# Nanobody substitutions against a Bacillaceae universal stress protein

The target is a universal stress protein family member from Bacillaceae, or possibly one domain of it.

Target sequence: MFKRILLASDGSEHAAKATEKAVQLAQLTENSFIQVIYAVEGDSRLKSLSRDEERESRIHTTDEILKQGNVEYEITFMHGDAAKTVIQFANQNSFDLVVIGSRGLNPVKGMLLGSVSSKIAQQVTIPVLIVK

Starting nanobody (both chains numbered sequentially): EVKLVESGGGLVQPGGSLRLSCAASGSVSSLRVMGWYRQTPGKQRDLVADIFSRGFINYGDSVKGRFTISRDNTKNTVYLQMNSLKPEDTAVYYCYGRVRYSDKYWGQGTQVTVSS

In silico complex, binder last:
């Protein structure tokens, strides 16, 4: 089943739904692990993100879902373009599944997938689960 | 608190190799990522490579296939093997570490110079 799950999150409502699904999948497999990444583009602050407490509260929702799911996980941040970062990370490593939301923070009405999710689905070489 | 100490920089000819080391001390069990950034004067630091606590690896585009990052968990040390060095690899190389979302730690930097 899926033992090594990559969860890409931007803190959106769609990312929260993706997190819930990743937890459910991880719970089906013994010794599973979820690596969560947030791609942080344009964050020139090298010291701390403590002044972005509203952003942090939004990211903490993902952490709470994972914690309550009692699954093995780690959350970390990667600097760079969101789609490129996730694609390169997934393709350079031995993940079994990539889990992403269908859309990001500002969904476009009438669009099936956000641009980031679409690029990830096209270019990642392992299975991708897109959560609506 | 985490302290990072780099070593292994120096002068090398184009096509040559160097191996950088970064030793971590302090609250090392909390480290989630260790790696390397590099900086040329007047520019921002660019990702070279990093390695996650679970062994996942990320490389910058300009070094992929030429550089290799590895970790010795017993010594809390990461290594950067740099092969096929080019003049554009000349930079100050900084070890960095991350323990949580907002916490980053940096070494003092080590100079790598690639010149004929």

Every structure and outcome here came from computer prediction, without laboratory measurement.

## The aromatic residues of CDR3 and CDR2

The first trial, Y101->R in CDR3, was predicted to bind far worse than the starting design, which served as the reference (the best design so far). The tyrosine had rested against target E56, I59 and F77. Arginine gave no reliable binding pose, suggesting that a flexible, charged chain could not replace the ring, even near a glutamate.

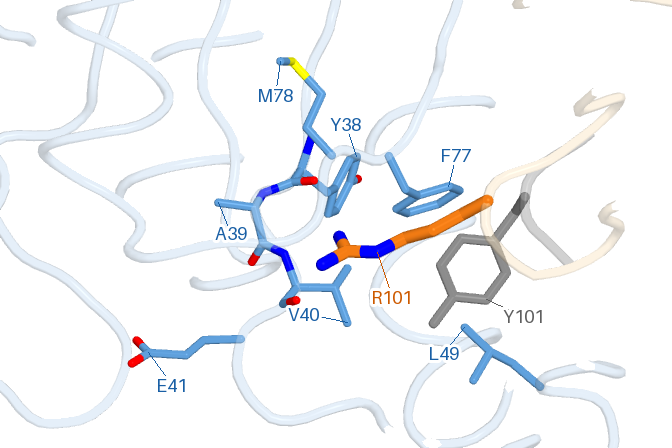
Y101->R overlaid on the reference pose near target V40 and F77, with the old side chain gray, the new one orange and target residues blue. Dashes in these pictures mark polar contacts in a single prediction; the description keeps to bonds found in a majority of the models.

The calculation strongly disfavored F56->Y in CDR2. The phenylalanine had lain among target F33, Q35, F89, N93 and F95, and the variant could not be placed with confidence. Tyrosine adds only a hydroxyl, which may have lacked room or a hydrogen-bond partner in this aromatic patch.

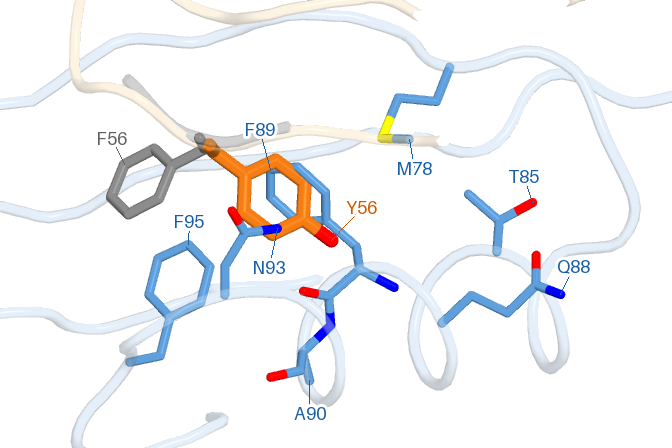
F56->Y overlaid on the reference pose near target F89, N93 and F95.

With Y101->A, predicted binding was far worse, and no dependable pose emerged. Alanine removes the ring without adding charge, so the lost packing against target E56, I59 and F77 probably mattered in itself.

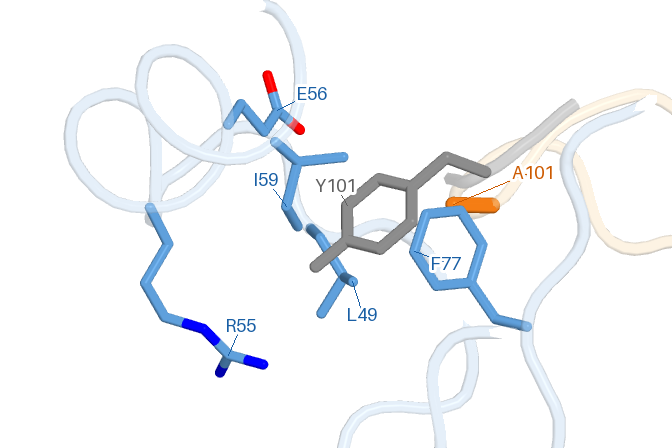
Y101->A overlaid on the reference pose near target E56, I59 and F77.

F52->D in CDR2 was also heavily disfavored. The ring had covered Q35, T76 and M78 on the target's strands and F89 on its helix. Aspartate left the pose uncertain, plausibly because burying a charge against this largely nonpolar surface is costly.

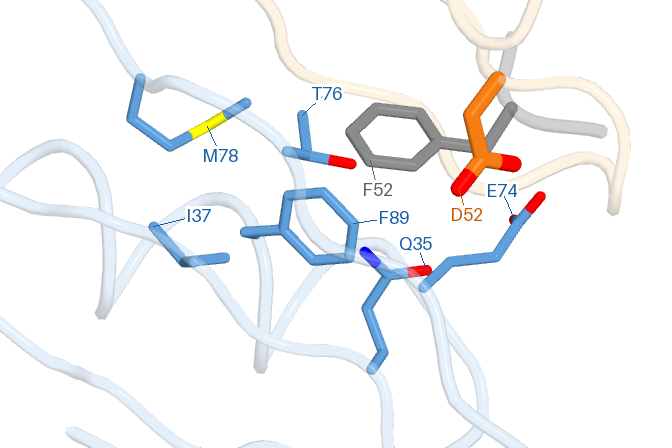
F52->D with target Q35, T76, M78 and F89.

Paired substitutions F52->W and F56->I were predicted to bind far worse. Both phenylalanines had touched target Q35 and F89, and their replacements yielded no convincing complex. Hydrophobicity alone seemed insufficient, although neither substitution could be blamed individually.

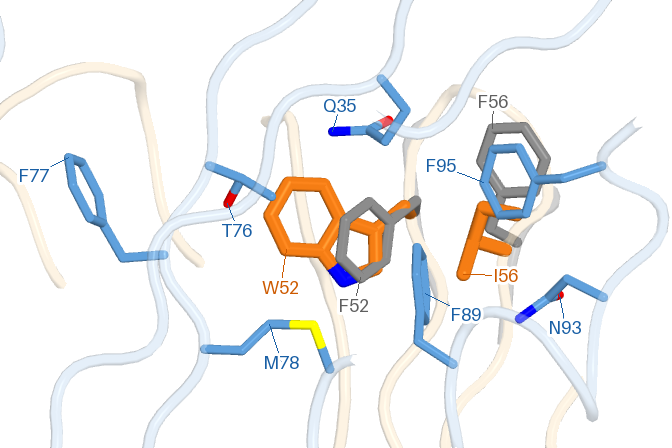
F52->W and F56->I overlaid on the reference pose near target Q35, M78, F89 and F95.

## The CDR loops around the aromatic patch

R32->G in CDR1 left predicted binding about the same. Arginine and glycine each only grazed target E74, so the long side chain apparently contributed little. The reference was retained.

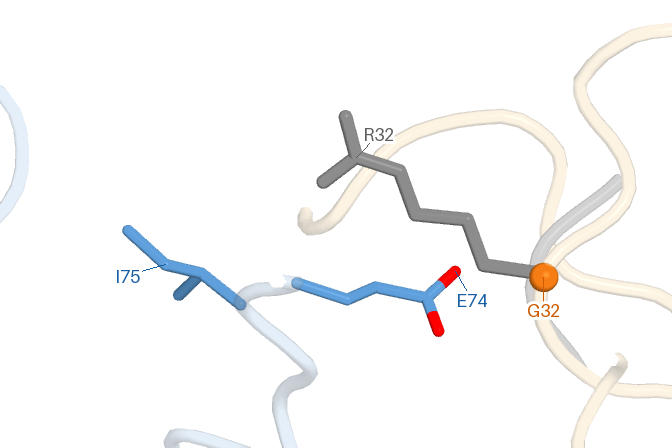
R32->G beside target E74 and I75.

Combining I57->V in CDR2 with Y101->D was strongly disfavored by the calculation. Binder I57 had formed a backbone hydrogen bond to target N93, but the variant had no trustworthy pose. Given the earlier trials, losing the binder's Y101 ring could have sufficed, and aspartate might also repel target E56. The valine's own effect remained unknown.

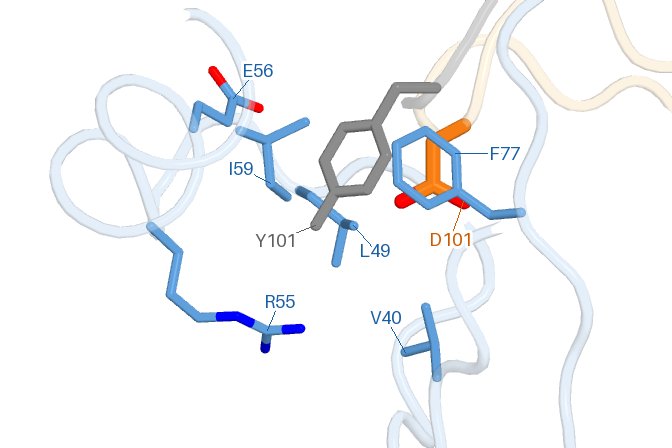
Y101->D overlaid on the reference pose near target R55, E56 and F77.

The next trial, I57->F, was predicted to bind better and became the reference. Phenylalanine kept the backbone bond to target N93 and added packing against Q92 on the target's helix. A flat ring can lie along a glutamine side chain, which may have outweighed the loss of a hydrogen bond between binder D61 and target Q88.

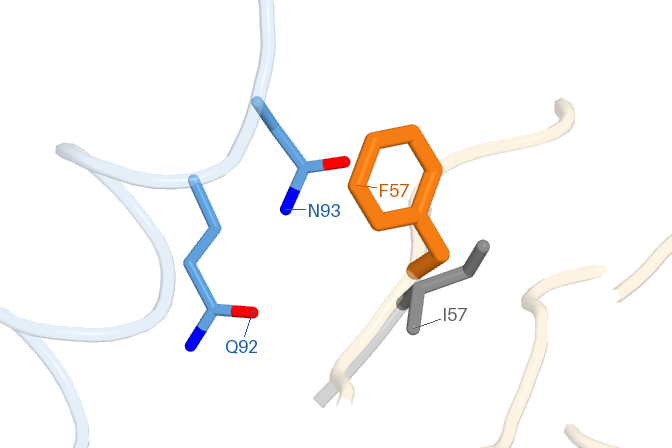
I57->F with target Q92 and N93.

R98->Q in CDR3 was favored by the calculation and carried forward alongside F57. The arginine had hydrogen-bonded to the backbone of target F77 in the starting design, but in the reference it merely brushed T76 and F77. Glutamine restored that bond and packed against F77. Its shorter, neutral side chain perhaps fitted the strand more readily.

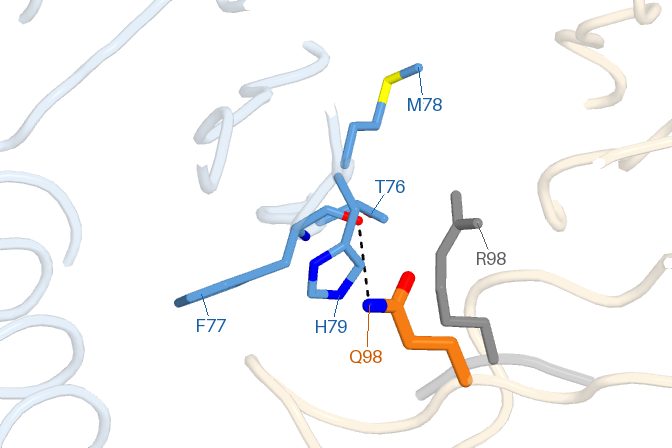
R98->Q with target T76, F77 and M78.

For R54->Q in CDR2, the calculation showed essentially no change, and the reference stood. Glutamine preserved packing on target F33 but gave up the salt bridge to target E72. That charge pair seemed dispensable, as solvent-exposed ones often are.

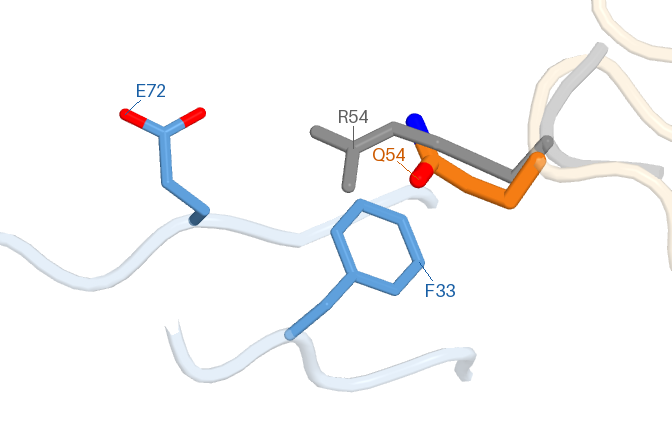
R54->Q with target F33 and E72.

V33->W in CDR1 was predicted to bind far worse. Valine had made only slight contact with target T76, whereas tryptophan hydrogen-bonded to it and packed on both T76 and F89. However, the pose shifted, and binder F52 left target Q35, T76 and M78 for F33 and E74. Even with a new salt bridge from binder R32 to target E74, displacing that ring probably cost more than the tryptophan supplied.

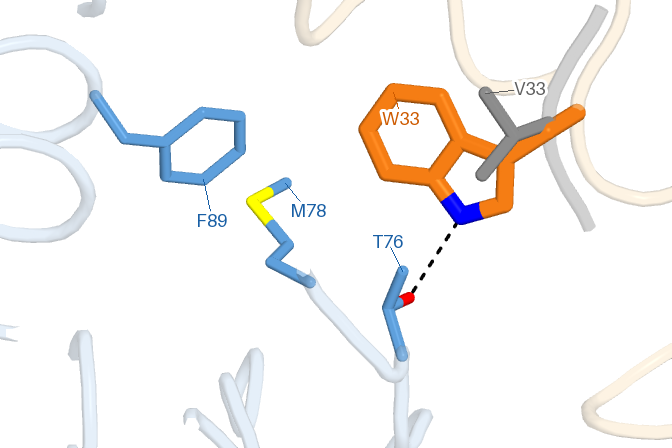
V33->W with target T76, M78 and F89.

## CDR2 beside target Q92 and N93

The calculation disfavored F57->N. The backbone bond to target N93 survived, as it needs no particular side chain, but the packing on target Q92 disappeared. The small polar replacement apparently offered too little surface.

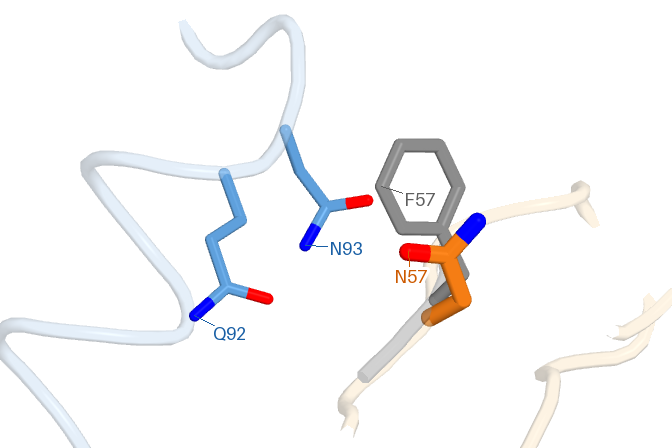
F57->N with target Q92 and N93.

Together, F57->Q and Y59->L in CDR2 were predicted to bind about as well as the reference and were not adopted. Their backbone bonds to target N93 and Q92, respectively, persisted. The ring's packing on Q92 was lost, while binder V33 gained packing on target T76. Either substitution might have offset that loss, so the pair showed only that a ring at binder position 57 was not indispensable.

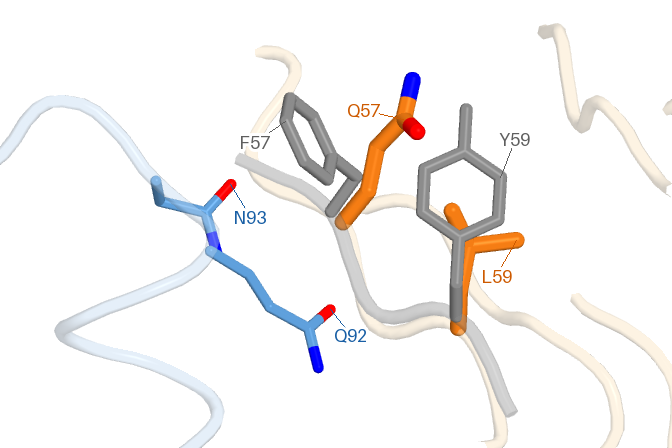
F57->Q and Y59->L with target Q92 and N93.

F57->T was predicted to bind worse. Like asparagine, threonine kept the bond to target N93 without covering Q92. Elsewhere, binder R32 gained contact with target T76, and binder F56 lost contact with target R4. Short polar side chains thus seemed poor replacements for the ring.

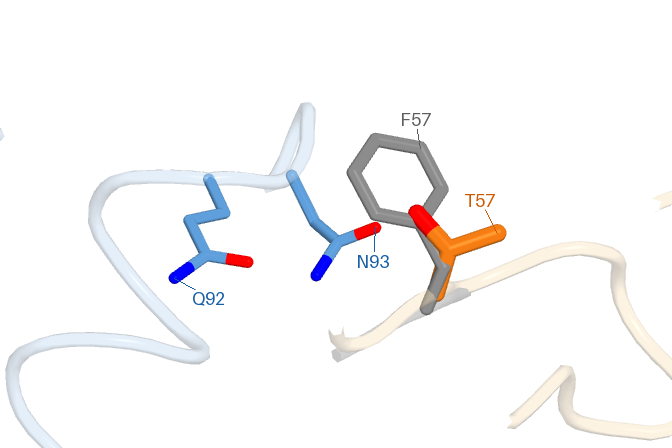
F57->T with target Q92 and N93.

## The target's sheet and flanking helices

Trimming the side chain with F56->A was disfavored by the calculation. Alanine still touched target F89 and N93 but no longer reached R4, F33, Q35 or F95, and binder Q98 lost its bond to the target F77 backbone. The penalty was milder than for tyrosine, albeit from a different reference, hinting that underfilling this site was easier to tolerate than adding a hydroxyl.

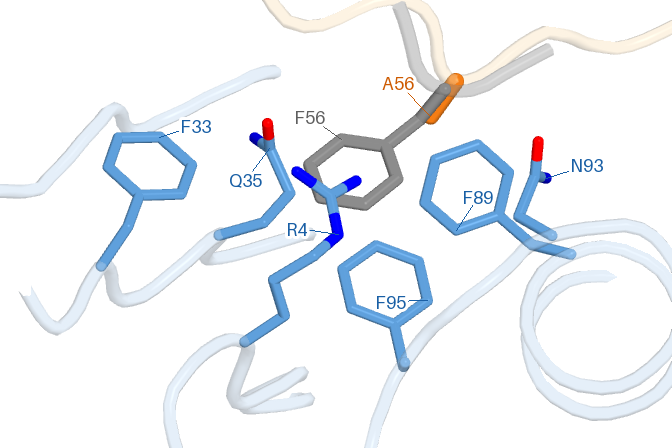
F56->A with target F33, Q35, F89, N93 and F95.

Predicted binding was likewise worse for F52->S. Phenylalanine had packed on target Q35, I37, T76, M78 and F89, while serine only skimmed Q35 and E74. Binder N58 also lost target F89. Contacts gained from binder V33 to target T76 and binder D61 to target Q88 evidently did not make up for the missing ring.

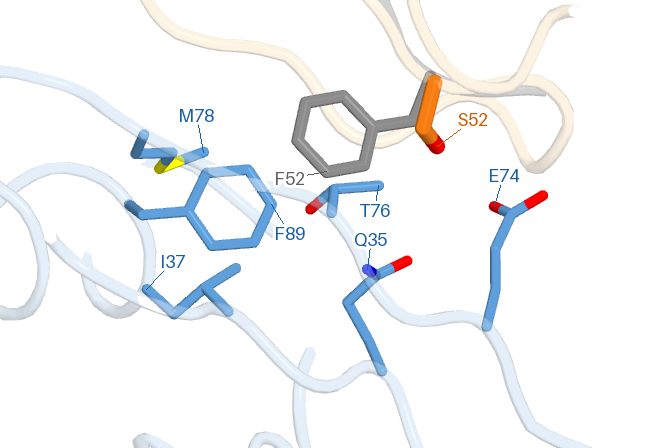
F52->S with target Q35, I37, T76, M78 and F89.

N58->Y in CDR2 together with K104->R in CDR3 was predicted to bind better and became the reference. Asparagine had packed only on target F89; tyrosine spanned M78, T85, Q88 and F89 and hydrogen-bonded to Q88, a setting suited to a ring with a polar tip. Lysine had scarcely reached target H79, whereas arginine formed a salt bridge with target D52. The pose shifted, adding contacts from binder V33, D61 and Y101 to target T76, Q88 and R55, respectively. Neither substitution was tested alone, so the gain could not be assigned to one.

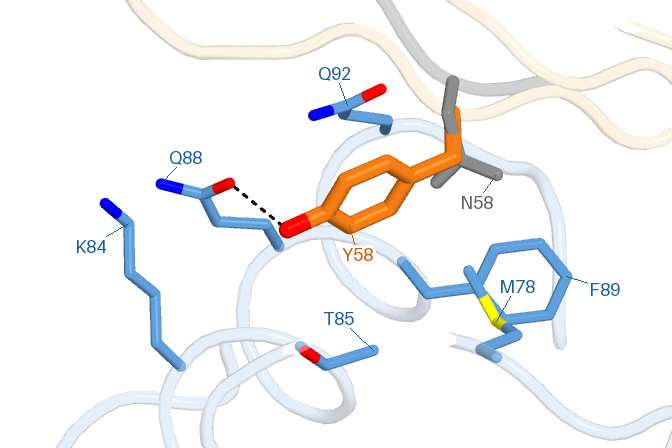
N58->Y with target M78, T85, Q88 and F89.

## The interface as a whole

The best design overall carried I57->F, N58->Y, R98->Q and K104->R. It had a confidently modelled interface and was predicted to bind far better than the starting nanobody.

Final sequence: EVKLVESGGGLVQPGGSLRLSCAASGSVSSLRVMGWYRQTPGKQRDLVADIFSRGFFYYGDSVKGRFTISRDNTKNTVYLQMNSLKPEDTAVYYCYGQVRYSDRYWGQGTQVTVSS

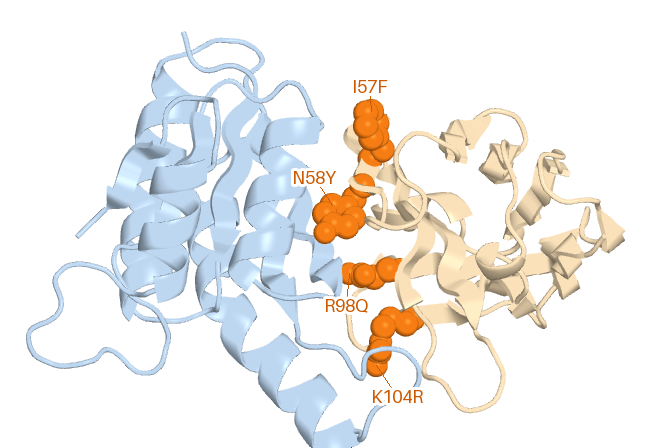
The final complex, with the target pale blue, the binder pale orange and side chains that differ from the start as orange spheres.

Against this target, the predictions favor three aromatic anchors on the binder: F52 over target Q35, T76, M78 and F89; F56 among target F33, F89 and F95; and Y101 against target F77 and the helix bearing E56. Around these, they favor phenylalanine at binder position 57 to cover target Q92, and glutamine at 98 to bond with the target F77 backbone. Binder Y58 and R104 are favored as a pair, adding packing and a hydrogen bond around target Q88 and a salt bridge to target D52. The backbone bonds from binder positions 57 and 59 to target N93 and Q92 appear worth preserving, while the charges at 32 and 54 seemed optional when tested.

The predictions argue against small or charged residues at binder positions 52 and 101, a hydroxyl or a shortened side chain at 56, and short polar residues at 57. They also favor keeping binder position 33 small, since the contacts gained by a bulky residue there came at the expense of an anchor's fit.